Review of a minibinder against a CMP/dCMP-type deaminase domain-containing protein

Target sequence: MSLTSDQKLALIAAAEEGVRHAYTEHQSPDDFRIGAAVLTEKGHIFSSGQYRSDSGSLTLHAEQCALAHASAHGEYGIVALAVTWNEKAASKSEGESIYPCHMCKQLLWESHLHSGLDMEILIVEKGEVLEQIHLQKLVGDYTWPK

Starting binder: GIDFSKLDPEVRKYLTPEIRELLEQAAREALEEYRRGSENSLWVLNFAKAYRKLKANSDLSEAEIRRLSINFAQLAAEQQ

Structure prediction before any mutation:
Amino acid sequence: MSLTSDQKLALIAAAEEGVRHAYTEHQSPDDFRIGAAVLTEKGHIFSSGQYRSDSGSLTLHAEQCALAHASAHGEYGIVALAVTWNEKAASKSEGESIYPCHMCKQLLWESHLHSGLDMEILIVEKGEVLEQIHLQKLVGDYTWPK
Amino acid sequence: GIDFSKLDPEVRKYLTPEIRELLEQAAREALEEYRRGSENSLWVLNFAKAYRKLKANSDLSEAEIRRLSINFAQLAAEQQ
């Protein structure tokens, strides 16, 4: 049920690999990149970077892509998600900006409802965990009146 | 052993003979632990063993160790 130290380290490293693979609008080293990785109940890790679009609203978030990566392998039960970014991330100026956006939280919540798993969310910067919180607490604290 | 020719070129630059030997040891230990029964996948086990050996026995930075270990783990798990 709880993450081991090995699983946390692997998940962090996988999310960082997602940053390296992110598809950005200019494909430049200086572009803003977010990566994510999910650990499934089968002990497998699937990572992705975001898929950015010049059209804005067509951008696929790293969290969404990591979930989709796992589902492409037939794996839907998620026990943990890690999110990280490169130093070019513009959103670090606000505390609330380090968490998944409302759309991503909705998808994670739907995954939880399907699987019954209360996944852990790890927010990572430069290899260090800034925040580790269960999805149910995150959703209850920030998004939905109870 | 592990066929390192398929490793991402960006991380192959770290493969000294000493680093290669550490990673081959990590692969053997990961497979052995997996066969004894583990809740962790081969991928996670290969990552963890590589990470710890590189941290204890190499001059690579923490970030370099994480990157090499994750790329190695993917490769090793596919080959085992």

All structures and changes in binding described here are computed predictions, not measurements.

1. Relative to the template (the best design so far, initially the starting binder), Ile70Gln is predicted to strongly disfavor complex formation. Ile70, on binder helix 4, rests against the target's Ala13, Ala14 and Glu17, whereas the variant has no reliable modelled placement. Alanine methyl groups offer an amide no hydrogen bonds, so burying glutamine here is probably costly.

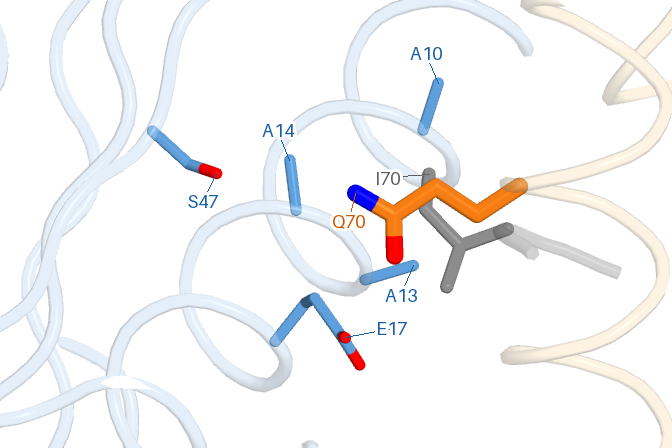
Ile70Gln, with the old side chain in gray, the new one in orange, and target residues Ala10, Ala13, Ala14, Glu17 and Ser47 in blue. Only one of the repeated predictions is pictured each time, with dashes for its possible hydrogen bonds; the text goes by what most predictions agree on, which may be fewer bonds.

2. With Tyr51Gln, the binder is predicted to underperform the template by a wide margin. Tyr51, on binder helix 3, lies against the target's Leu9; with glutamine, the arrangement of the complex becomes uncertain. A smaller, polar side chain is likely a poor substitute for a ring covering a leucine.

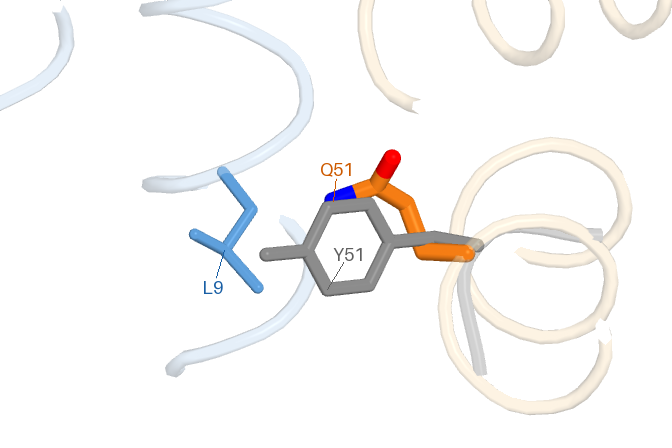
Tyr51Gln beside the target's Leu9.

3. Phe47Asp yields a binder expected to grip the target far less firmly than the template does. From binder helix 3, Phe47 covers the target's Leu9, Ala10 and Ala13. The variant cannot be positioned with confidence, plausibly because the swap removes a broad hydrophobic contact and brings a charge to a nonpolar patch.

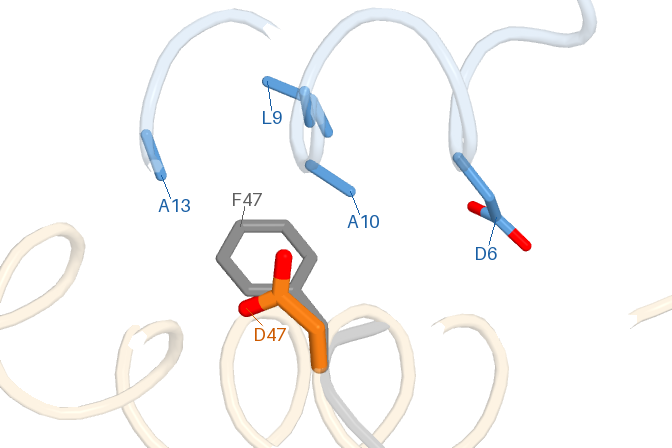
Phe47Asp, overlaid on the template's pose, with target residues Asp6, Leu9, Ala10 and Ala13.

4. Summary for Ile70Leu: a predicted setback. The binder's Ile70 fits against target residues Ala13, Ala14 and Glu17, but leucine gives no dependable model of the complex. The two side chains are equally large and both hydrophobic, which suggests that the position of the branch matters. The loss is milder than with glutamine.

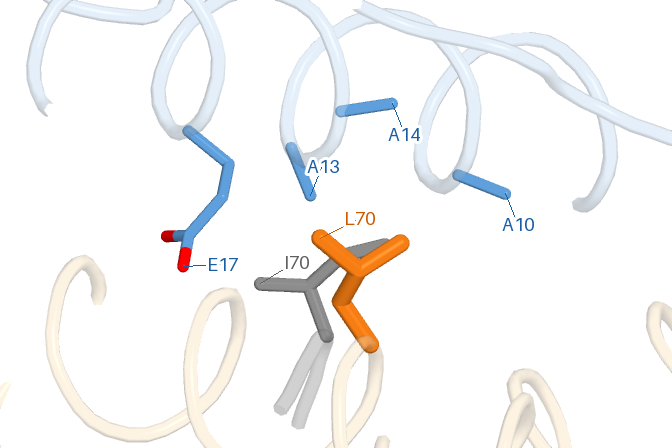
Ile70Leu among target residues Ala10, Ala13, Ala14 and Glu17.

5. Relative to the template, Asn71Arg seems to greatly disfavor formation of the modelled complex. Asn71, on binder helix 4, donates a hydrogen bond to the target's Glu17. Arginine could in principle pair with that acid, yet no convincing bound arrangement emerges. Its length may be awkward where a short amide already reaches.

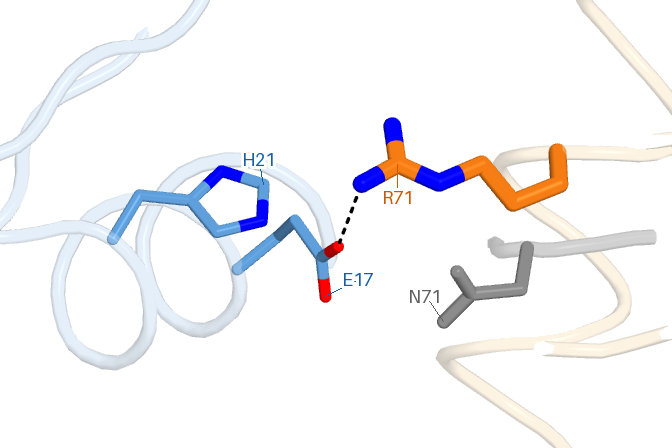
Asn71Arg near the target's Glu17 and His21.

6. With Ala48His, the binder falls far short of the template in predicted binding. Ala48, on binder helix 3, sits against the target's Asp6, which also forms a salt bridge with binder Arg52. The variant's position is unresolved, but a reasonable inference is that an imidazole ring crowds a space suited to a methyl group.

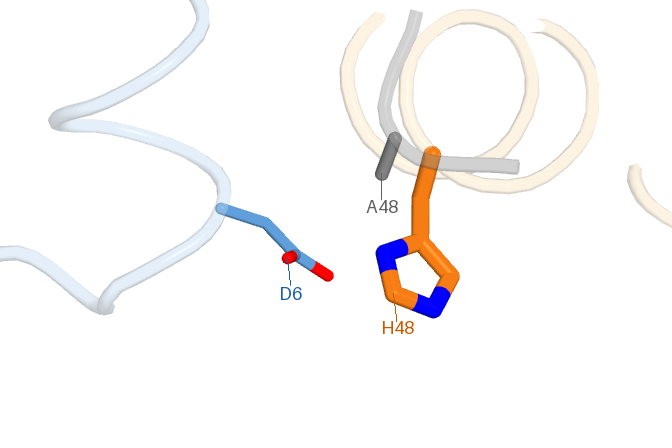
Ala48His beside the target's Asp6.

7. Arg67Phe yields a binder predicted to grip the target about as firmly as the template does. Arg67, on binder helix 4, leans on the target's Arg20 despite their shared positive charge. Phenylalanine removes that repulsion and touches both Glu17 and Arg20 of the target. Binder Asp8 and Glu10 gain salt bridges to the same arginine, while binder Arg66 loses its packing against target Glu16. These changes may offset one another, and the swap is not kept.

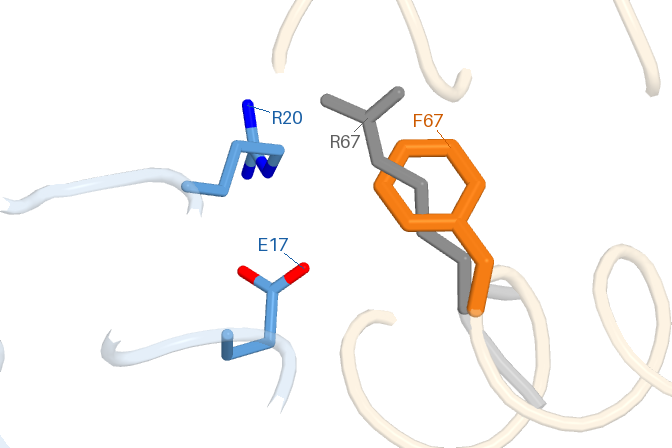
Arg67Phe with the target's Glu17 and Arg20.

8. Summary for Val44Lys: a large predicted setback. Val44, on binder helix 3, nestles against the target's Asp6. Although lysine is opposite in charge to that residue, the variant finds no trustworthy placement. The site may need a compact side chain, with too little room to keep a long, charged one solvated.

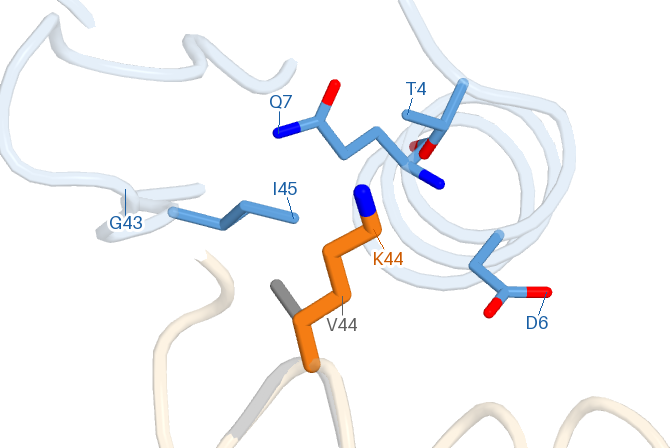
Val44Lys, overlaid on the template's pose, with target residues Thr4, Asp6, Gln7, Gly43 and Ile45.

9. Relative to the template, Asn71His is predicted to disfavor complex formation. Histidine preserves the hydrogen bond from binder position 71 to the target's Glu17 and adds packing against it. The contacts therefore do not explain the loss.

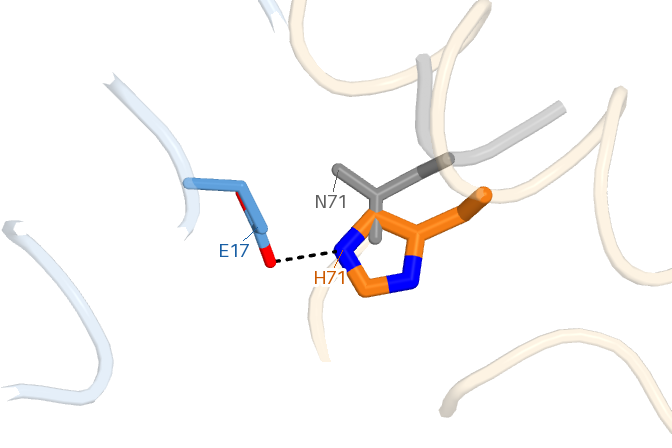
Asn71His beside the target's Glu17.

10. With Asn71Lys, the binder is expected to underperform the template. The short amide that bonds to the target's Glu17 gives way to a flexible cation, and the modelled complex is too uncertain for its contacts to be read. As with arginine, complementary charge apparently cannot make up for a poorer fit.

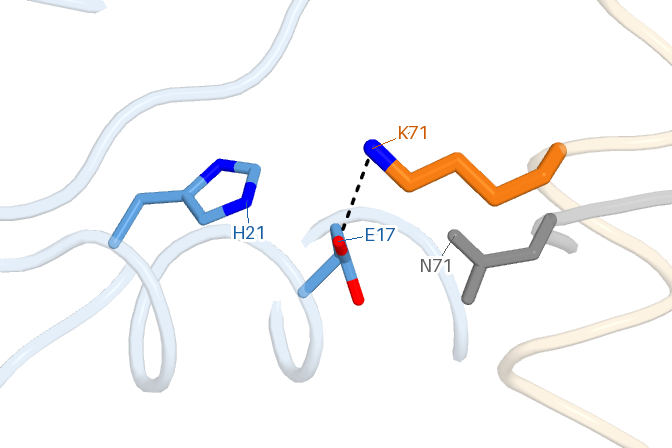
Asn71Lys near the target's Glu17 and His21.

11. Arg67Asp yields a binder whose predicted grip is much weaker than the template's. Binder Arg67 lies close to the target's Arg20, so an acid might turn repulsion into attraction, but the variant has no well-defined bound position. The target's Glu17 is also nearby and may repel aspartate, which offers less packing surface as well.

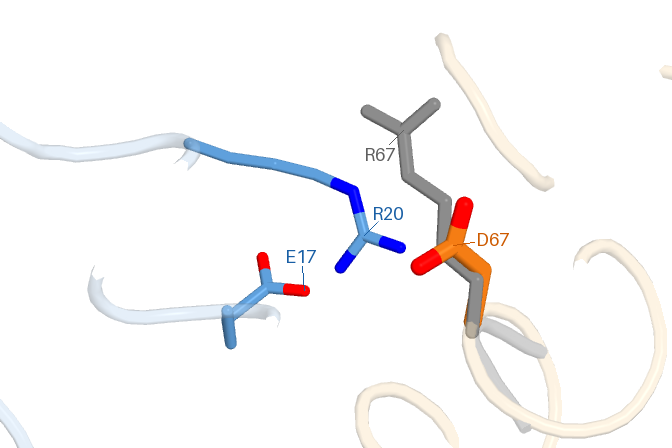
Arg67Asp, overlaid on the template's pose, with the target's Glu17 and Arg20.

12. Summary for Ile70Phe: a predicted improvement. Phenylalanine meets the same target residues as isoleucine, namely Ala13, Ala14 and Glu17, while binder Asn71 loses its hydrogen bond to that glutamate. In this design the broader ring may cover the alanine patch well enough to outweigh the lost bond. The Phe70 variant becomes the template.

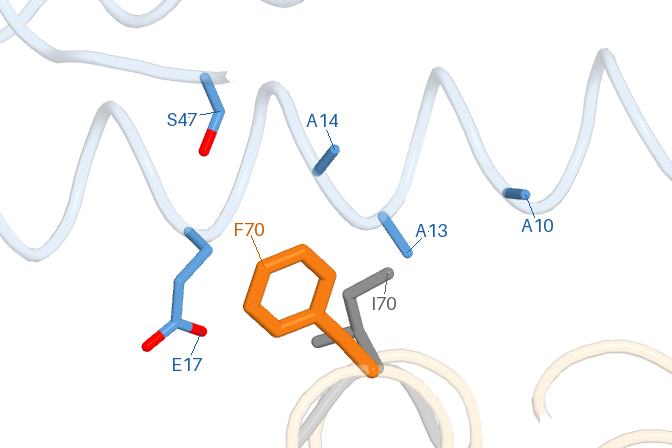
Ile70Phe among target residues Ala10, Ala13, Ala14, Glu17 and Ser47.

13. Relative to the new template, Asn71Arg seems to disfavor formation of the computed complex. Binder Asn71 now only grazes the target's Glu17; arginine forms a salt bridge with it but also approaches the positive target Arg20. Elsewhere, binder Glu10 pairs with target Arg20, binder Asn40 hydrogen-bonds to target Gln7, and binder Asp8 is no longer close to target Glu17. Arginine's bulk or its repulsion from the neighbouring charge may outweigh these apparent gains.

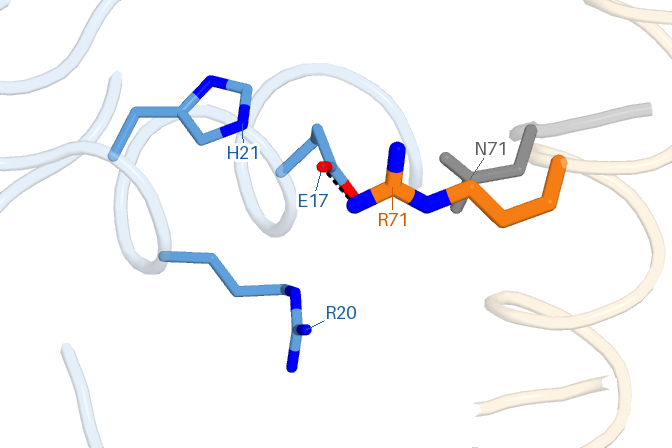
Asn71Arg with target residues Glu17, Arg20 and His21.

14. With Tyr51Trp, the binder is predicted to perform far below the template. Both rings lie against the target's Leu9, so the contacts leave the drop unexplained. Together with the glutamine result, it suggests that binder position 51 depends on something close to tyrosine's size and shape.

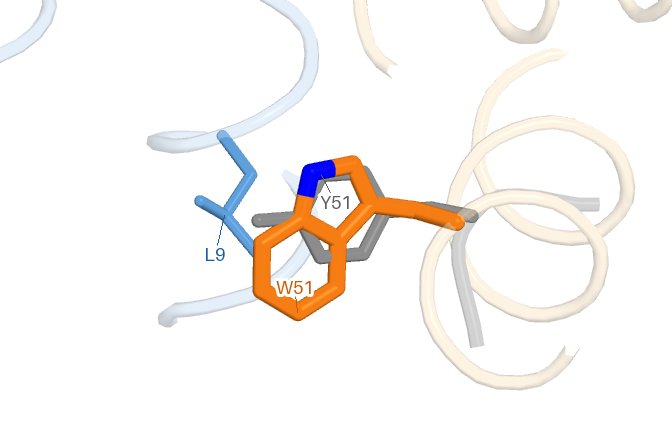
Tyr51Trp beside the target's Leu9.

15. Phe47Glu yields a binder expected to hold the target much less firmly than the template does. The ring covering target Leu9, Ala10 and Ala13 is gone, and no reliable complex is modelled. Glutamate reaches farther than aspartate but also fares badly, consistent with a patch that needs nonpolar cover and cannot compensate a carboxylate for shedding water.

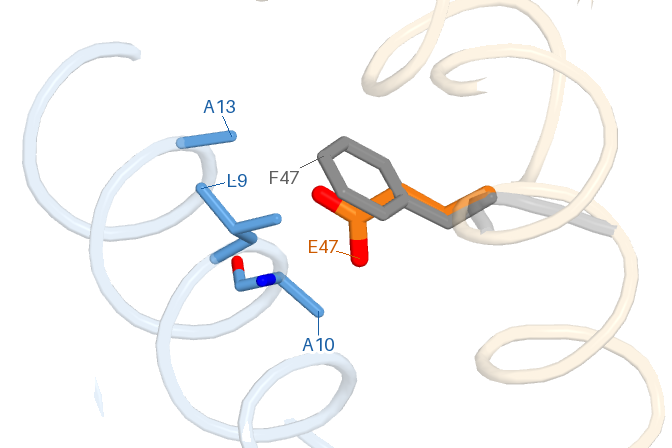
Phe47Glu, overlaid on the template's pose, with target residues Leu9, Ala10 and Ala13.

16. Summary for Phe70Asp: a major setback in predicted binding. The binder's Phe70 lies over target Ala13, Ala14 and Glu17, and with aspartate the docking is left in doubt. The swap probably carries two penalties, uncovering the alanines and placing a negative charge beside the glutamate.

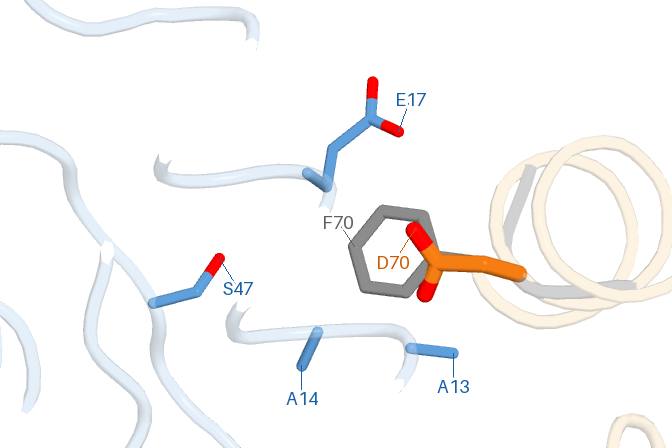
Phe70Asp, overlaid on the template's pose, with target residues Ala13, Ala14, Glu17 and Ser47.

17. Relative to the template, Trp43Gln is predicted to favor complex formation. Trp43, on binder helix 3, presses against the target's Ala10 and Ile45. Glutamine instead hydrogen-bonds to the backbone of Ile45, in a target strand, and binder Asn71 regains its bond to target Glu17. An available backbone group may be better served by a slim polar partner than by a bulky ring. The template now carries Gln43 and Phe70.

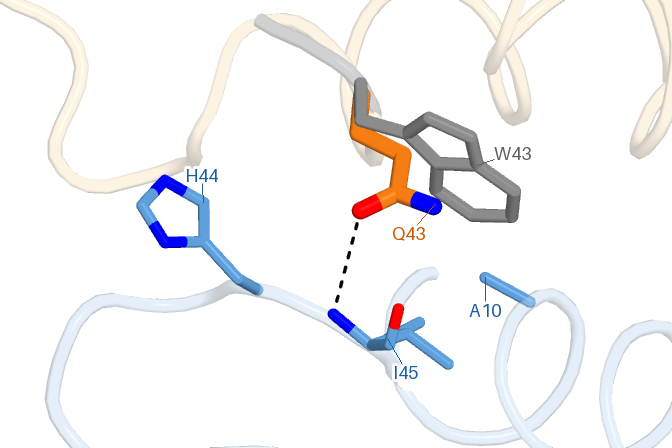
Trp43Gln with target residues Ala10, His44 and Ile45.

18. With Phe70Ile, the binder outperforms the template in predicted binding. The restored isoleucine keeps the contacts with target Ala13, Ala14 and Glu17 and also reaches Ala10, while binder Arg67 gains a salt bridge to target Glu17. This reverses the preference seen in variant 12, and the only difference in background is binder position 43. Removing tryptophan may free the target's Ala10 for isoleucine. The swap is kept alongside Gln43.

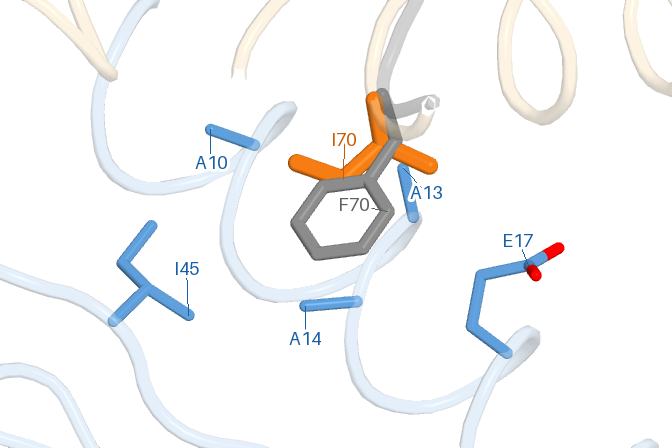
Phe70Ile among target residues Ala10, Ala13, Ala14, Glu17 and Ile45.

19. Arg67Asp yields a binder predicted to grip far less firmly than this template. Binder Arg67 bridges to the target's Glu17 and rests against the like-charged target Arg20. Aspartate inverts that pattern, pairing with the arginine while facing the glutamate's negative charge. Binder Asp8 also gains a salt bridge to target Arg20, but binder Ile70 loses contact with target Glu17. The interactions around that glutamate appear to matter more than the new pairings, and the template stands.

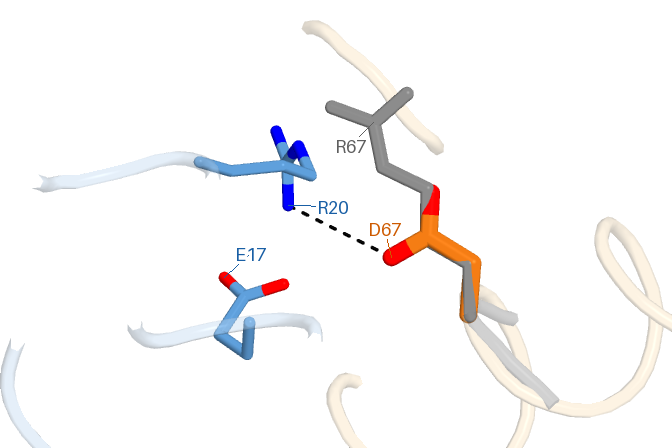
Arg67Asp with the target's Glu17 and Arg20.

The best design overall is variant 18: GIDFSKLDPEVRKYLTPEIRELLEQAAREALEEYRRGSENSLQVLNFAKAYRKLKANSDLSEAEIRRLSINFAQLAAEQQ

Because position 70 returns to isoleucine, this binder differs from the start only by Trp43Gln. Its predicted binding is far better than the starting binder's, and its interface is modelled with confidence.

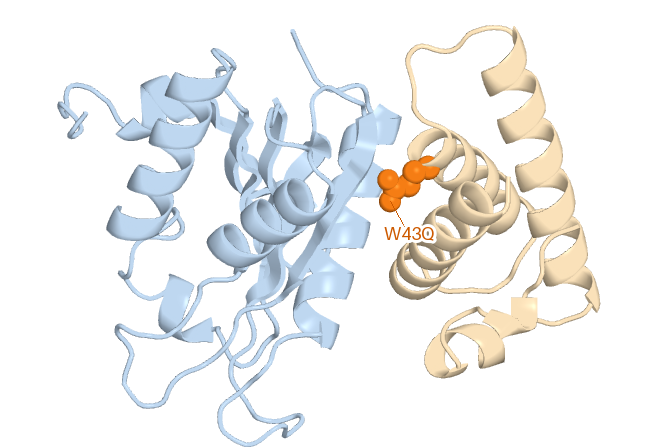
The whole final complex, with the target in pale blue, the binder in pale orange and the changed side chain, Gln43, as orange spheres.

The predictions favor a binder that lays closely fitting hydrophobic side chains over the target's helical patch of Leu9, Ala10, Ala13 and Ala14. Binder Phe47, Tyr51 and Ile70 supply that cover. Position 70 does best with isoleucine when Gln43 is present and with phenylalanine when Trp43 is, so the two sites are worth judging together. Beside the target's Asp6, the predictions favor the compact binder residues Val44 and Ala48.

Around this core, they favor polar groups of the appropriate reach: binder Gln43 for the backbone of target Ile45, and binder Asn71 for target Glu17. Binder Arg67 also pairs with that glutamate, although phenylalanine does about as well in the starting background. The final model further links binder Ser41 to the backbone of target Gly43, binder Arg52 to target Asp6, and binder Arg66 to target Glu16, but no swap tests their importance.

On the binder, the predictions argue against acids at positions 47, 67 and 70, glutamine at 51 or 70, and the larger residues tried at 44, 48 and 71, even where a positive charge would face a target acid. Conservative swaps also call for care, since both Ile70Leu and Tyr51Trp weaken predicted binding.